# Reading a nanobody interface on a Desulfovibrio DNA-binding protein

The target was a DNA-binding protein from Desulfovibrio vulgaris, or possibly one domain of it: MYETTATHDAREARLPRVWLVGWEEIEQATGMTRKVLKPLITEAALPVRYIGGRPVTTATQLERWVAAGVGV

The starting binder was a nanobody (VHH) of 122 residues: QVQLQESGGGLVQAGGSLRLSCAKSGRNFFVVYMGWFRQAPGKEREFVAAIRWLAGSTNYADSVKGRFTILRDKGMNTAYLQMNSLEPEDTAVYYCAATRRLELTDSDFDFWGQGTQVTVSS

Predicted structure:
């Protein structure tokens, strides 16, 4: 994985991170089902990683993804 | 897509308060910001306030800072605009809006409600 963004930006580090853990939280945040979301991990770079068997992302990652227009 | 429904408009005397609500619904209702715009008769629609839906940070137009507060309830998929110390100049149709863009400086939001009238009498 390449880091190509300003994820080390001091301004970004001052904002609280909003973690989304598990498909239920990701579904609620996006309004999409896991049946729709799971293929998007490979097909559209949906920023979900599995940690301990649970899908994990952050609000910032999802926001950047939807703004890039690769989502829905 | 994203559907937005406003409520809470009405007539109020100057110095009074009013709370607007906006519920989002529909398939794939994910947005980065929800917010409010207003349009007075004969004027261009102008930005009022926005909230970053998941993170909760807020932005306000200078004309409403300190008087208006934008809030959201993620569980209810609803944003609110609490309007205090209302002035006759706040009279307008208030529109709920939402966007999937990261930057508010573009001002054009992607999704719009139908609007609710707020009238502030002197």
């Amino acid at each position: 994985m390449y880091e190509t963004t300003a994820t080390h930006d001091a301004r970004e580090a001052r904002l609280p991170r909003v973690w989304l853990v598990g498909w239920e939280e990701i579904e609620q945040a996006t309004g999409m089902t896991r049946k729709v979301l799971k293929p998007l991990i490979t097909e559209a770079a949906l920023p979900v990683r599995y940690i301990g068997g649970r899908p994990v992302t952050t609000a910032t990652q999802l926001e950047r993804w939807v703004a890039a227009g690769v989502g829905v | 897509q994203v559907q937005l429904q406003e409520s809470g408009g009405g007539l109020v005397q100057a110095g009074g308060s009013l709370r607007l609500s906006c519920a989002k619904s529909g398939r794939n209702f994910f947005v980065v910001y929800m917010g409010w715009f207003r349009q007075a008769p004969g004027k261009e629609r102008e930005f009022v306030a926005a909230i970053r839906w998941l993170a909760g940070s807020t932005n306000y137009a200078d004309s409403v800072k300190g008087r208006f507060t934008i809030l959201r309830d993620k569980g209810m998929n609803t944003a609110y605009l609490q309007m205090n110390s209302l002035e006759p100049e706040d009279t307008a149709v208030y529109y709920c809006a939402a966007t999937r863009r990261l930057e508010l400086t573009d001002s054009d939001f992607d999704f719009w409600g139908q609007g609710t009238q707020v009238t502030v009498s002197s």

The site was mostly helical. One part comprised target residues A29 and T30, followed by G31 and M32 in a loop. Another was a helical stretch carrying A59, L62, E63, R64, V66 and A67, where charged side chains sat among hydrophobic ones, with V72 in a loop beyond it. Numbering runs sequentially along each chain and does not follow an antibody scheme.

All three of the nanobody's binding loops took part. CDR1 supplied N28, F29, F30 and V32, CDR2 supplied R52 and L54, and CDR3 supplied R100 and L102.

Every structure and every verdict on binding here came from computation, with nothing measured in a lab. A script chose the substitutions, and each candidate was built on and compared with the best design so far, the incumbent.

## The CDR1 and CDR3 contacts around target V66

The first candidate, F30→M in CDR1, left predicted binding about the same. The phenylalanine had rested against target T30, L62, E63 and V66, and its backbone had formed a hydrogen bond with that of T30. In a shifted pose, methionine kept the packing with T30, L62 and V66 but lost the hydrogen bond and the E63 contact. A flexible hydrophobic chain apparently served about as well as the ring. With no gain, the starting design remained the incumbent.

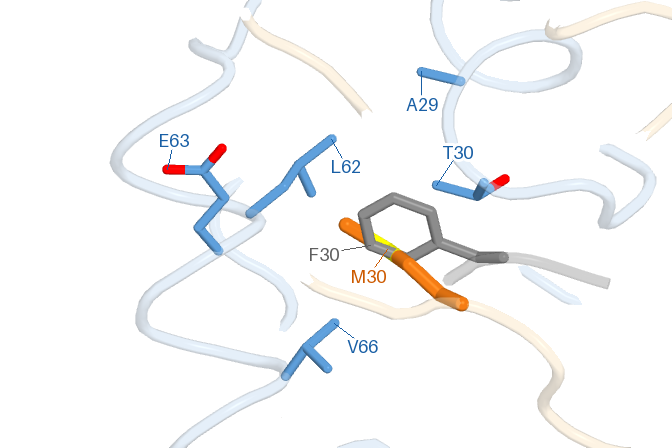
Binder F30→M, with the old side chain in gray, the new one in orange, and target A29, T30, L62, E63 and V66 in blue. Only one of the repeated predictions is pictured each time, with dashes for its possible hydrogen bonds; the text goes by what most predictions agree on, which may be fewer bonds.

With L102→E in CDR3, predicted affinity was lower. Leucine had lain across target E63, R64 and A67, whereas the glutamate variant could not be placed reliably on the target. The substitution probably cost hydrophobic contact, and although R64 offered a possible partner for the new negative charge, E63 may have repelled it.

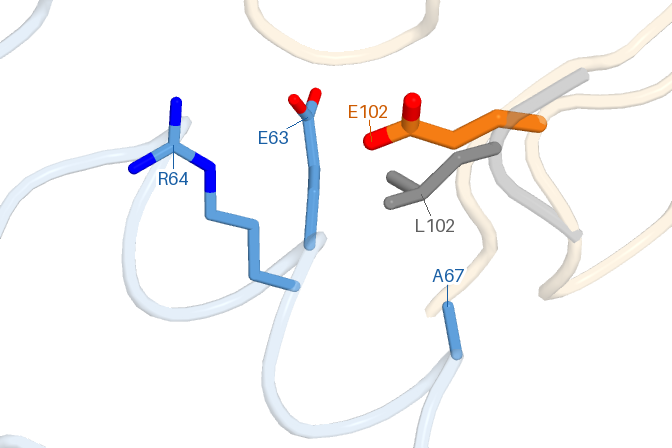
Binder L102→E, laid onto the incumbent's pose beside target E63, R64 and A67.

Computed binding also went down for R100→W, in the same loop. Arginine had leaned on target V66, a reminder that its long side chain offers a packing surface as well as a charge. Tryptophan gave no dependable pose, which suggests that a broad, rigid ring could not stand in for that flexible chain, even beside a hydrophobic partner.

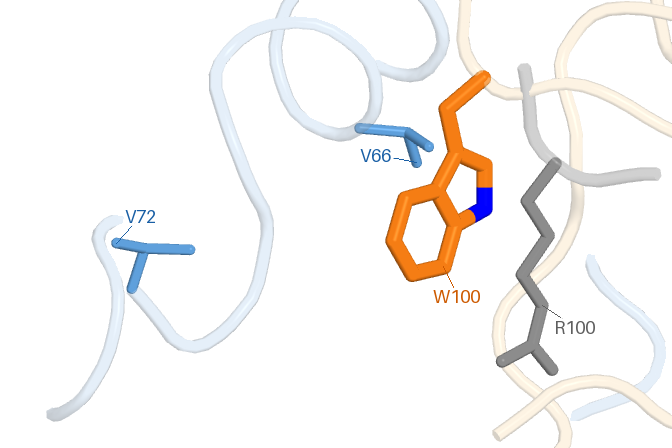
Binder R100→W with target V66 and V72.

The L102→I candidate was predicted to bind about as tightly as the incumbent and was not kept. The pose moved, and isoleucine held on to target R64 and A67 while giving up leucine's contact with E63. The two side chains are equal in size and differ in branching, so the position seemed to allow some freedom in hydrophobic shape.

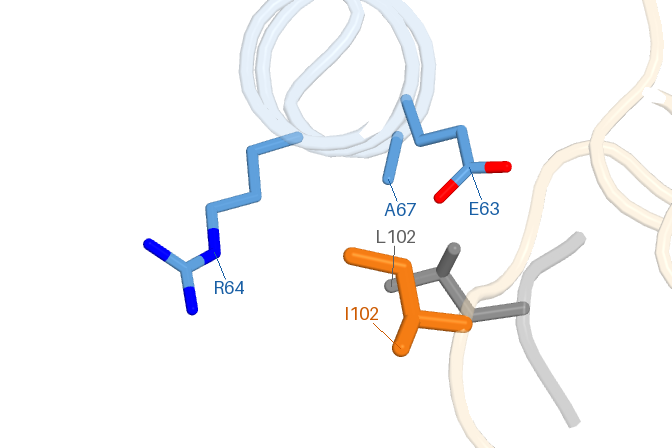
Binder L102→I next to target E63, R64 and A67.

## Around target E63 and its helix

In CDR2, R52→E made predicted binding much weaker. The arginine had both packed against target E63 and formed a salt bridge with it. With glutamate, no convincing complex emerged. The likely reason is that reversing the charge removed an attraction and would have brought two acidic groups together.

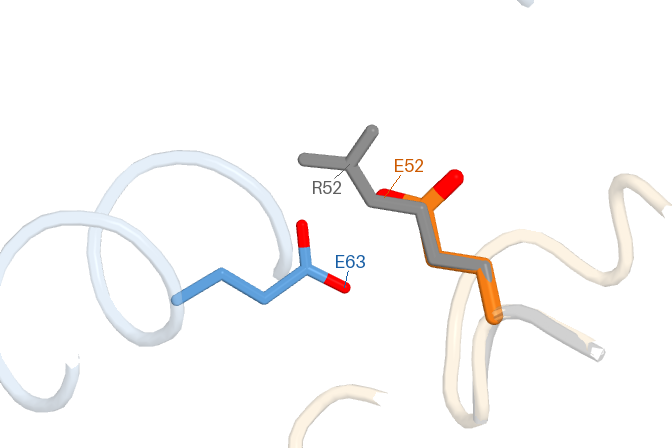
Binder R52→E, superimposed on the incumbent's pose near target E63.

Removing a CDR3 side chain with L102→G lowered predicted affinity. Glycine had nothing with which to replace leucine's contacts to target E63, R64 and A67, and the binder's placement became uncertain. Added loop flexibility may have contributed, but alongside the glutamate and isoleucine results, this pointed to a need for hydrophobic bulk at position 102.

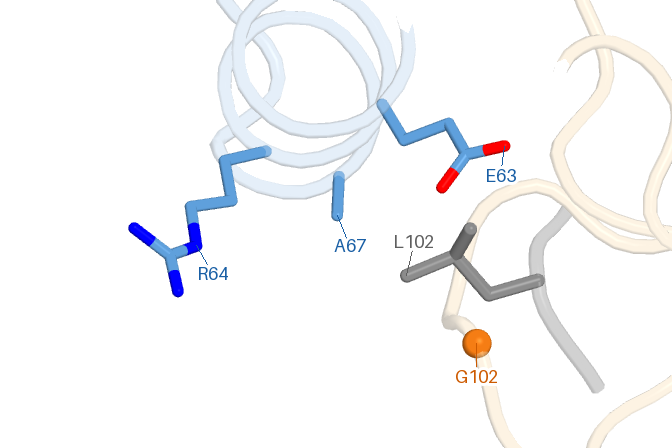
Binder L102→G alongside target E63, R64 and A67.

The CDR1 substitution V32→F sent computed binding down sharply. Valine had sat against target E63, and the phenylalanine variant had no well-defined pose. A plausible reading is that the space beside the target helix could take a compact side chain but not a large, rigid ring.

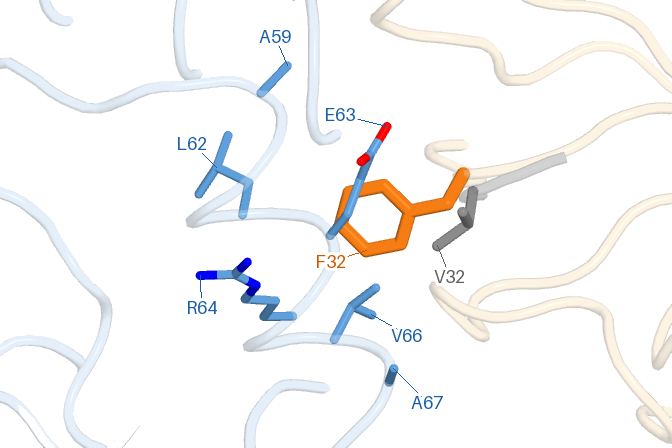
Binder V32→F, laid onto the incumbent's pose among target A59, L62, E63, R64, V66 and A67.

Back in CDR2, the R52→S candidate was predicted to bind more weakly. Short, neutral serine could not reproduce arginine's salt bridge to target E63, and the modelled complex was unreliable. The drop was smaller than with glutamate, consistent with the idea that losing the attraction was costly and adding repulsion cost more.

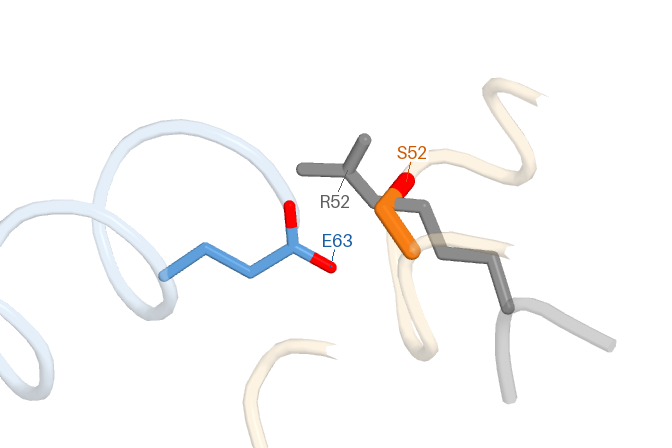
Binder R52→S with target E63.

Predicted affinity was far lower after R100→G in CDR3. The side chain that had met target V66 was gone, and no trustworthy pose remained. That contact alone hardly explains so large a loss, so arginine may also have helped to shape the loop. Neither a bulky ring nor a bare backbone had replaced it.

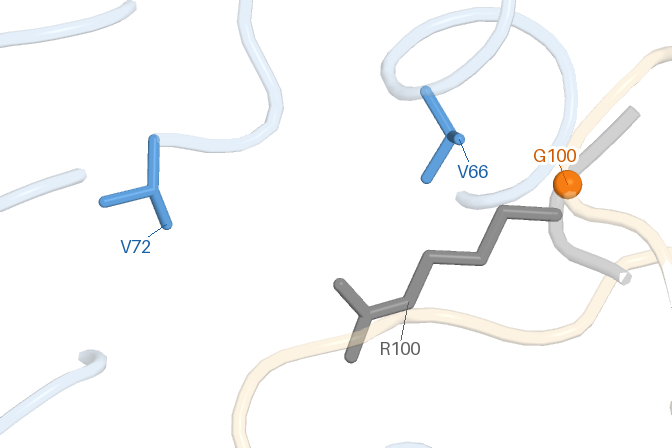
Binder R100→G near target V66 and V72.

Putting a charge into CDR1 with F30→R weakened predicted binding. Phenylalanine had spanned the site from target T30 to L62, E63 and V66, while the arginine variant found no clear placement. Since methionine had been tolerated, this spot appeared to prefer a nonpolar side chain, despite the acidic E63 nearby.

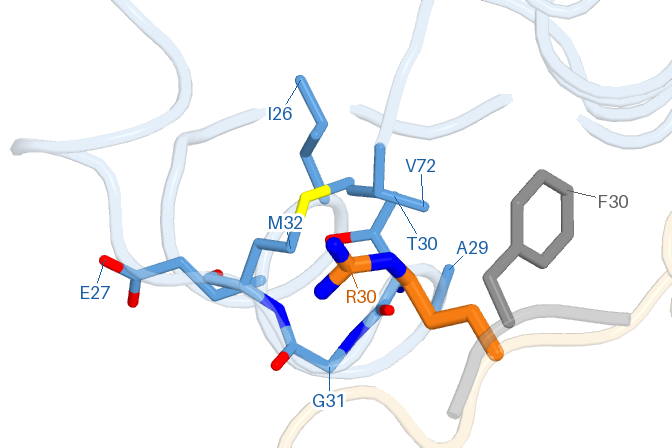
Binder F30→R, overlaid on the incumbent's pose with target I26, E27, A29, T30, G31, M32 and V72.

## The edges near target V18 and G31

A55→T in CDR2 made no real difference to computed binding. Alanine had only grazed target V18 and E63, and after a shift in pose, threonine only brushed V18 and A59. Neither side chain was much engaged, which may be why the exchange mattered so little. The starting design was still the incumbent.

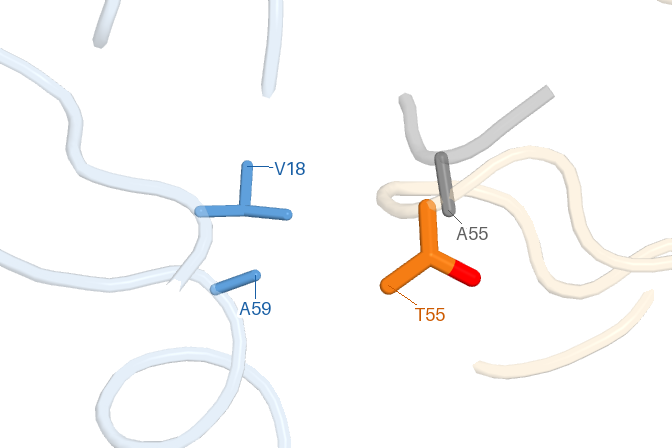
Binder A55→T beside target V18 and A59.

With F29→L in CDR1, predicted binding was stronger, and this candidate became the incumbent. Phenylalanine had touched target T30 and G31, while leucine touched only G31. The pose also shifted, bringing binder A55 against target L15 and taking binder N28 off target V72. The local contacts do not explain the gain, though a smaller side chain may have let the whole nanobody settle more favorably.

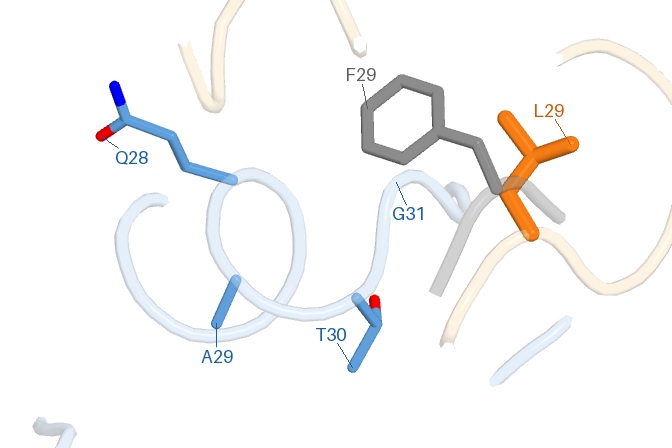
Binder F29→L with target Q28, A29, T30 and G31.

## Facing target A59 and E63

On the new incumbent, V32→T lowered predicted affinity. Threonine met target E63 as valine had, but the pose moved and binder A55 lost its contact with target L15. Threonine is close to valine in shape, with a hydroxyl in place of a methyl group, so the result suggested that polarity mattered here as well as size.

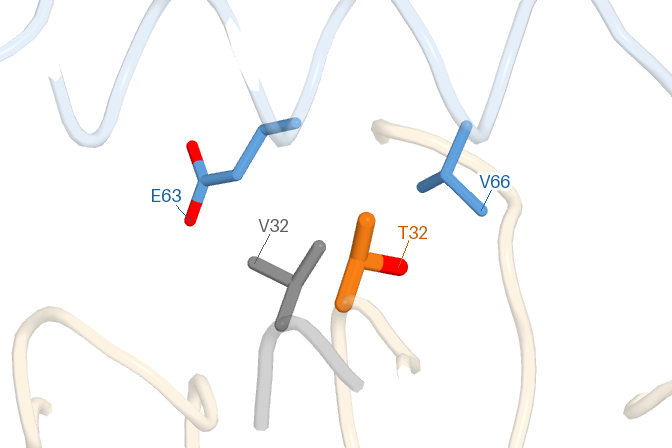
Binder V32→T next to target E63 and V66.

The CDR2 candidate L54→Y was predicted to bind far more weakly. Leucine had nestled against target A29 and A59, linking the two helical parts of the site. No credible pose was found with tyrosine. Its longer, rigid ring and polar tip probably fitted poorly against those alanines, although no other substitution tested this position.

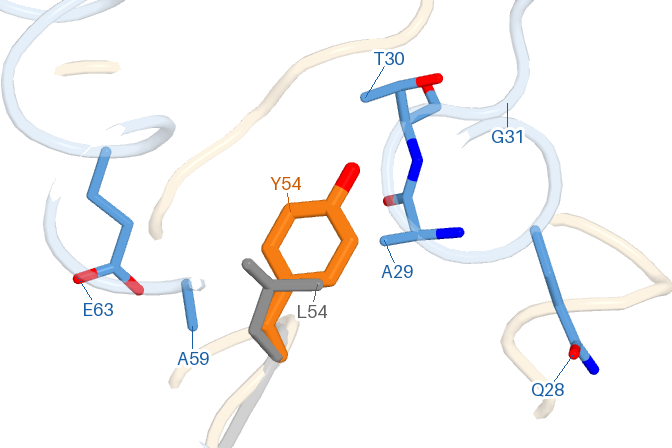
Binder L54→Y, laid onto the incumbent's pose among target Q28, A29, T30, G31, A59 and E63.

Computed binding fell steeply with V32→P. Valine's contact with target E63 gave way to a complex with no settled arrangement. Proline is also small and nonpolar, but it restricts the backbone and lacks an amide hydrogen, so it may have distorted this end of CDR1.

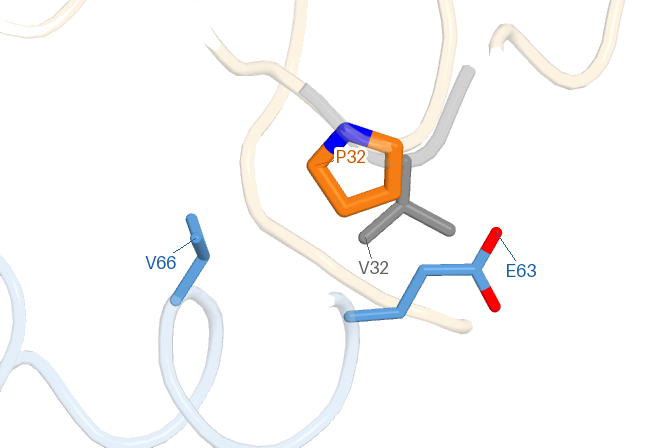
Binder V32→P with target E63 and V66.

R52→Y likewise left predicted affinity much lower. In the incumbent, arginine still formed its salt bridge to target E63, and the tyrosine variant could not be positioned with any certainty. Glutamate, serine and tyrosine differ widely, yet all lack a positive charge, which made the lost salt bridge the simplest shared explanation. The ring may have added crowding.

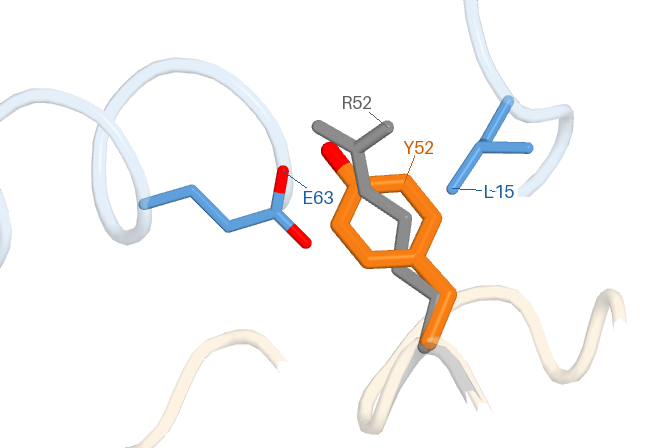
Binder R52→Y, superimposed on the incumbent's pose with target L15 and E63.

V32→K gave weaker predicted binding. Like valine, lysine lay against target E63, but it formed no salt bridge there. In the shifted pose, binder R52 gained packing and a salt bridge with target E12, plus a hydrogen bond to target T60, while binder A55 came away from target L15. Those new polar contacts were evidently not enough. Valine had now outdone phenylalanine, threonine, proline and lysine, perhaps by being compact and nonpolar without proline's backbone constraints.

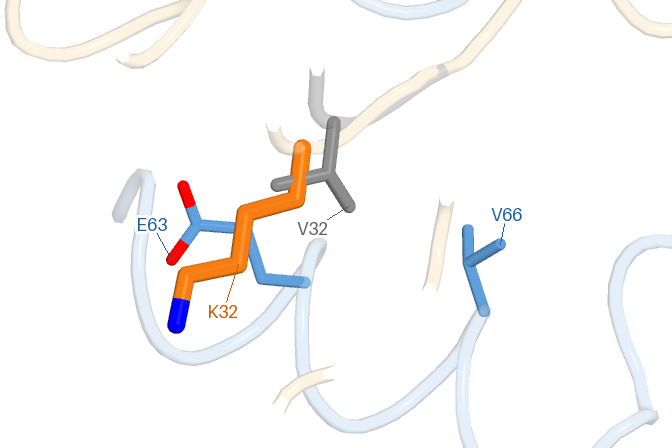
Binder V32→K beside target E63 and V66.

## The flanks near target L15 and M32

Computed binding went up with A55→S in CDR2, and the substitution joined F29→L in the incumbent. Alanine had rested on target L15, whereas serine made no consistent target contact once the pose shifted. The contacts therefore leave the gain unexplained. A small polar group may simply have suited an exposed loop position. The earlier threonine, which made no difference, was bulkier and had been tested before F29→L.

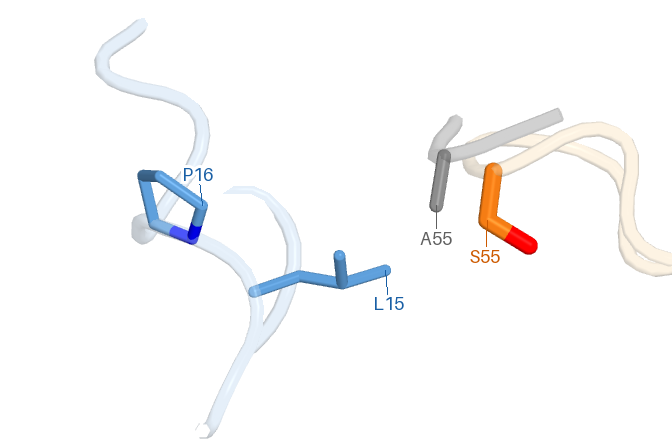
Binder A55→S near target L15 and P16.

With N28→Y in CDR1, the nanobody was predicted to bind much more tightly, and this substitution was also kept. In the incumbent, asparagine had touched only target M32. Tyrosine retained that contact and reached target V36, L40 and V72, while binder L29 regained contact with target G31. The aromatic ring probably covered a hydrophobic patch that the short, polar asparagine had left largely unused.

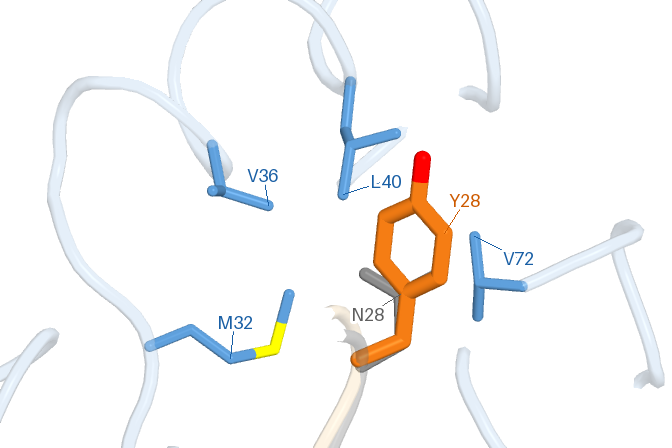
Binder N28→Y among target M32, V36, L40 and V72.

## The interface as a whole

The best design overall carried N28→Y/F29→L/A55→S. Its predicted binding was far stronger than that of the starting nanobody, and its interface was modelled with confidence. In that model, binder R27 also lay against target V36, and binder R100 formed a hydrogen bond to the backbone of target V72.

Its sequence was: QVQLQESGGGLVQAGGSLRLSCAKSGRYLFVVYMGWFRQAPGKEREFVAAIRWLSGSTNYADSVKGRFTILRDKGMNTAYLQMNSLEPEDTAVYYCAATRRLELTDSDFDFWGQGTQVTVSS

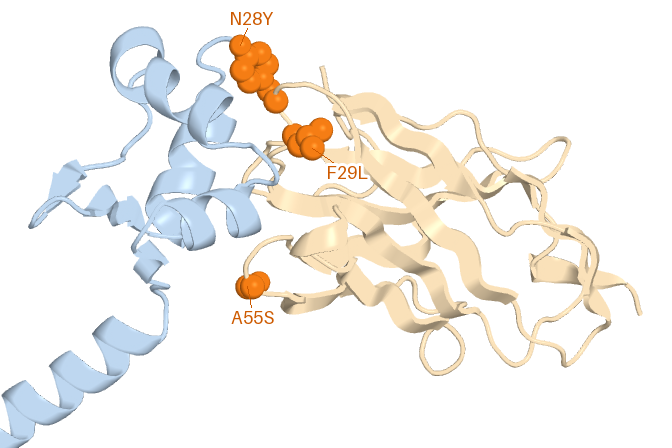
The whole final complex, with the target in pale blue, the binder in pale orange, and the side chains that differ from the start as orange spheres.

Against this target, the predictions favored hydrophobic packing arranged around a salt bridge from binder R52 to target E63. Binder position 30 called for a sizeable nonpolar side chain, phenylalanine or methionine, against target T30, L62 and V66. Position 102 suited leucine or isoleucine against target R64 and A67. Among the residues tried, the binder did best with valine at 32, leucine at 54 against target A29 and A59, and arginine at 100 beside target V66.

The largest predicted gain came from tyrosine at binder position 28, covering target M32, V36, L40 and V72. Leucine at binder position 29 and serine at 55 were also favored, for reasons the contacts did not settle.

The predictions argued against removing the binder's positive charge at 52, placing arginine at 30 or glutamate at 102, and cutting 100 or 102 back to glycine. They also disfavored polar residues or proline at 32, and the aromatic rings tried at 32, 54 and 100. A new ring raised predicted affinity only on the flank of the site, where hydrophobic target surface was still within reach.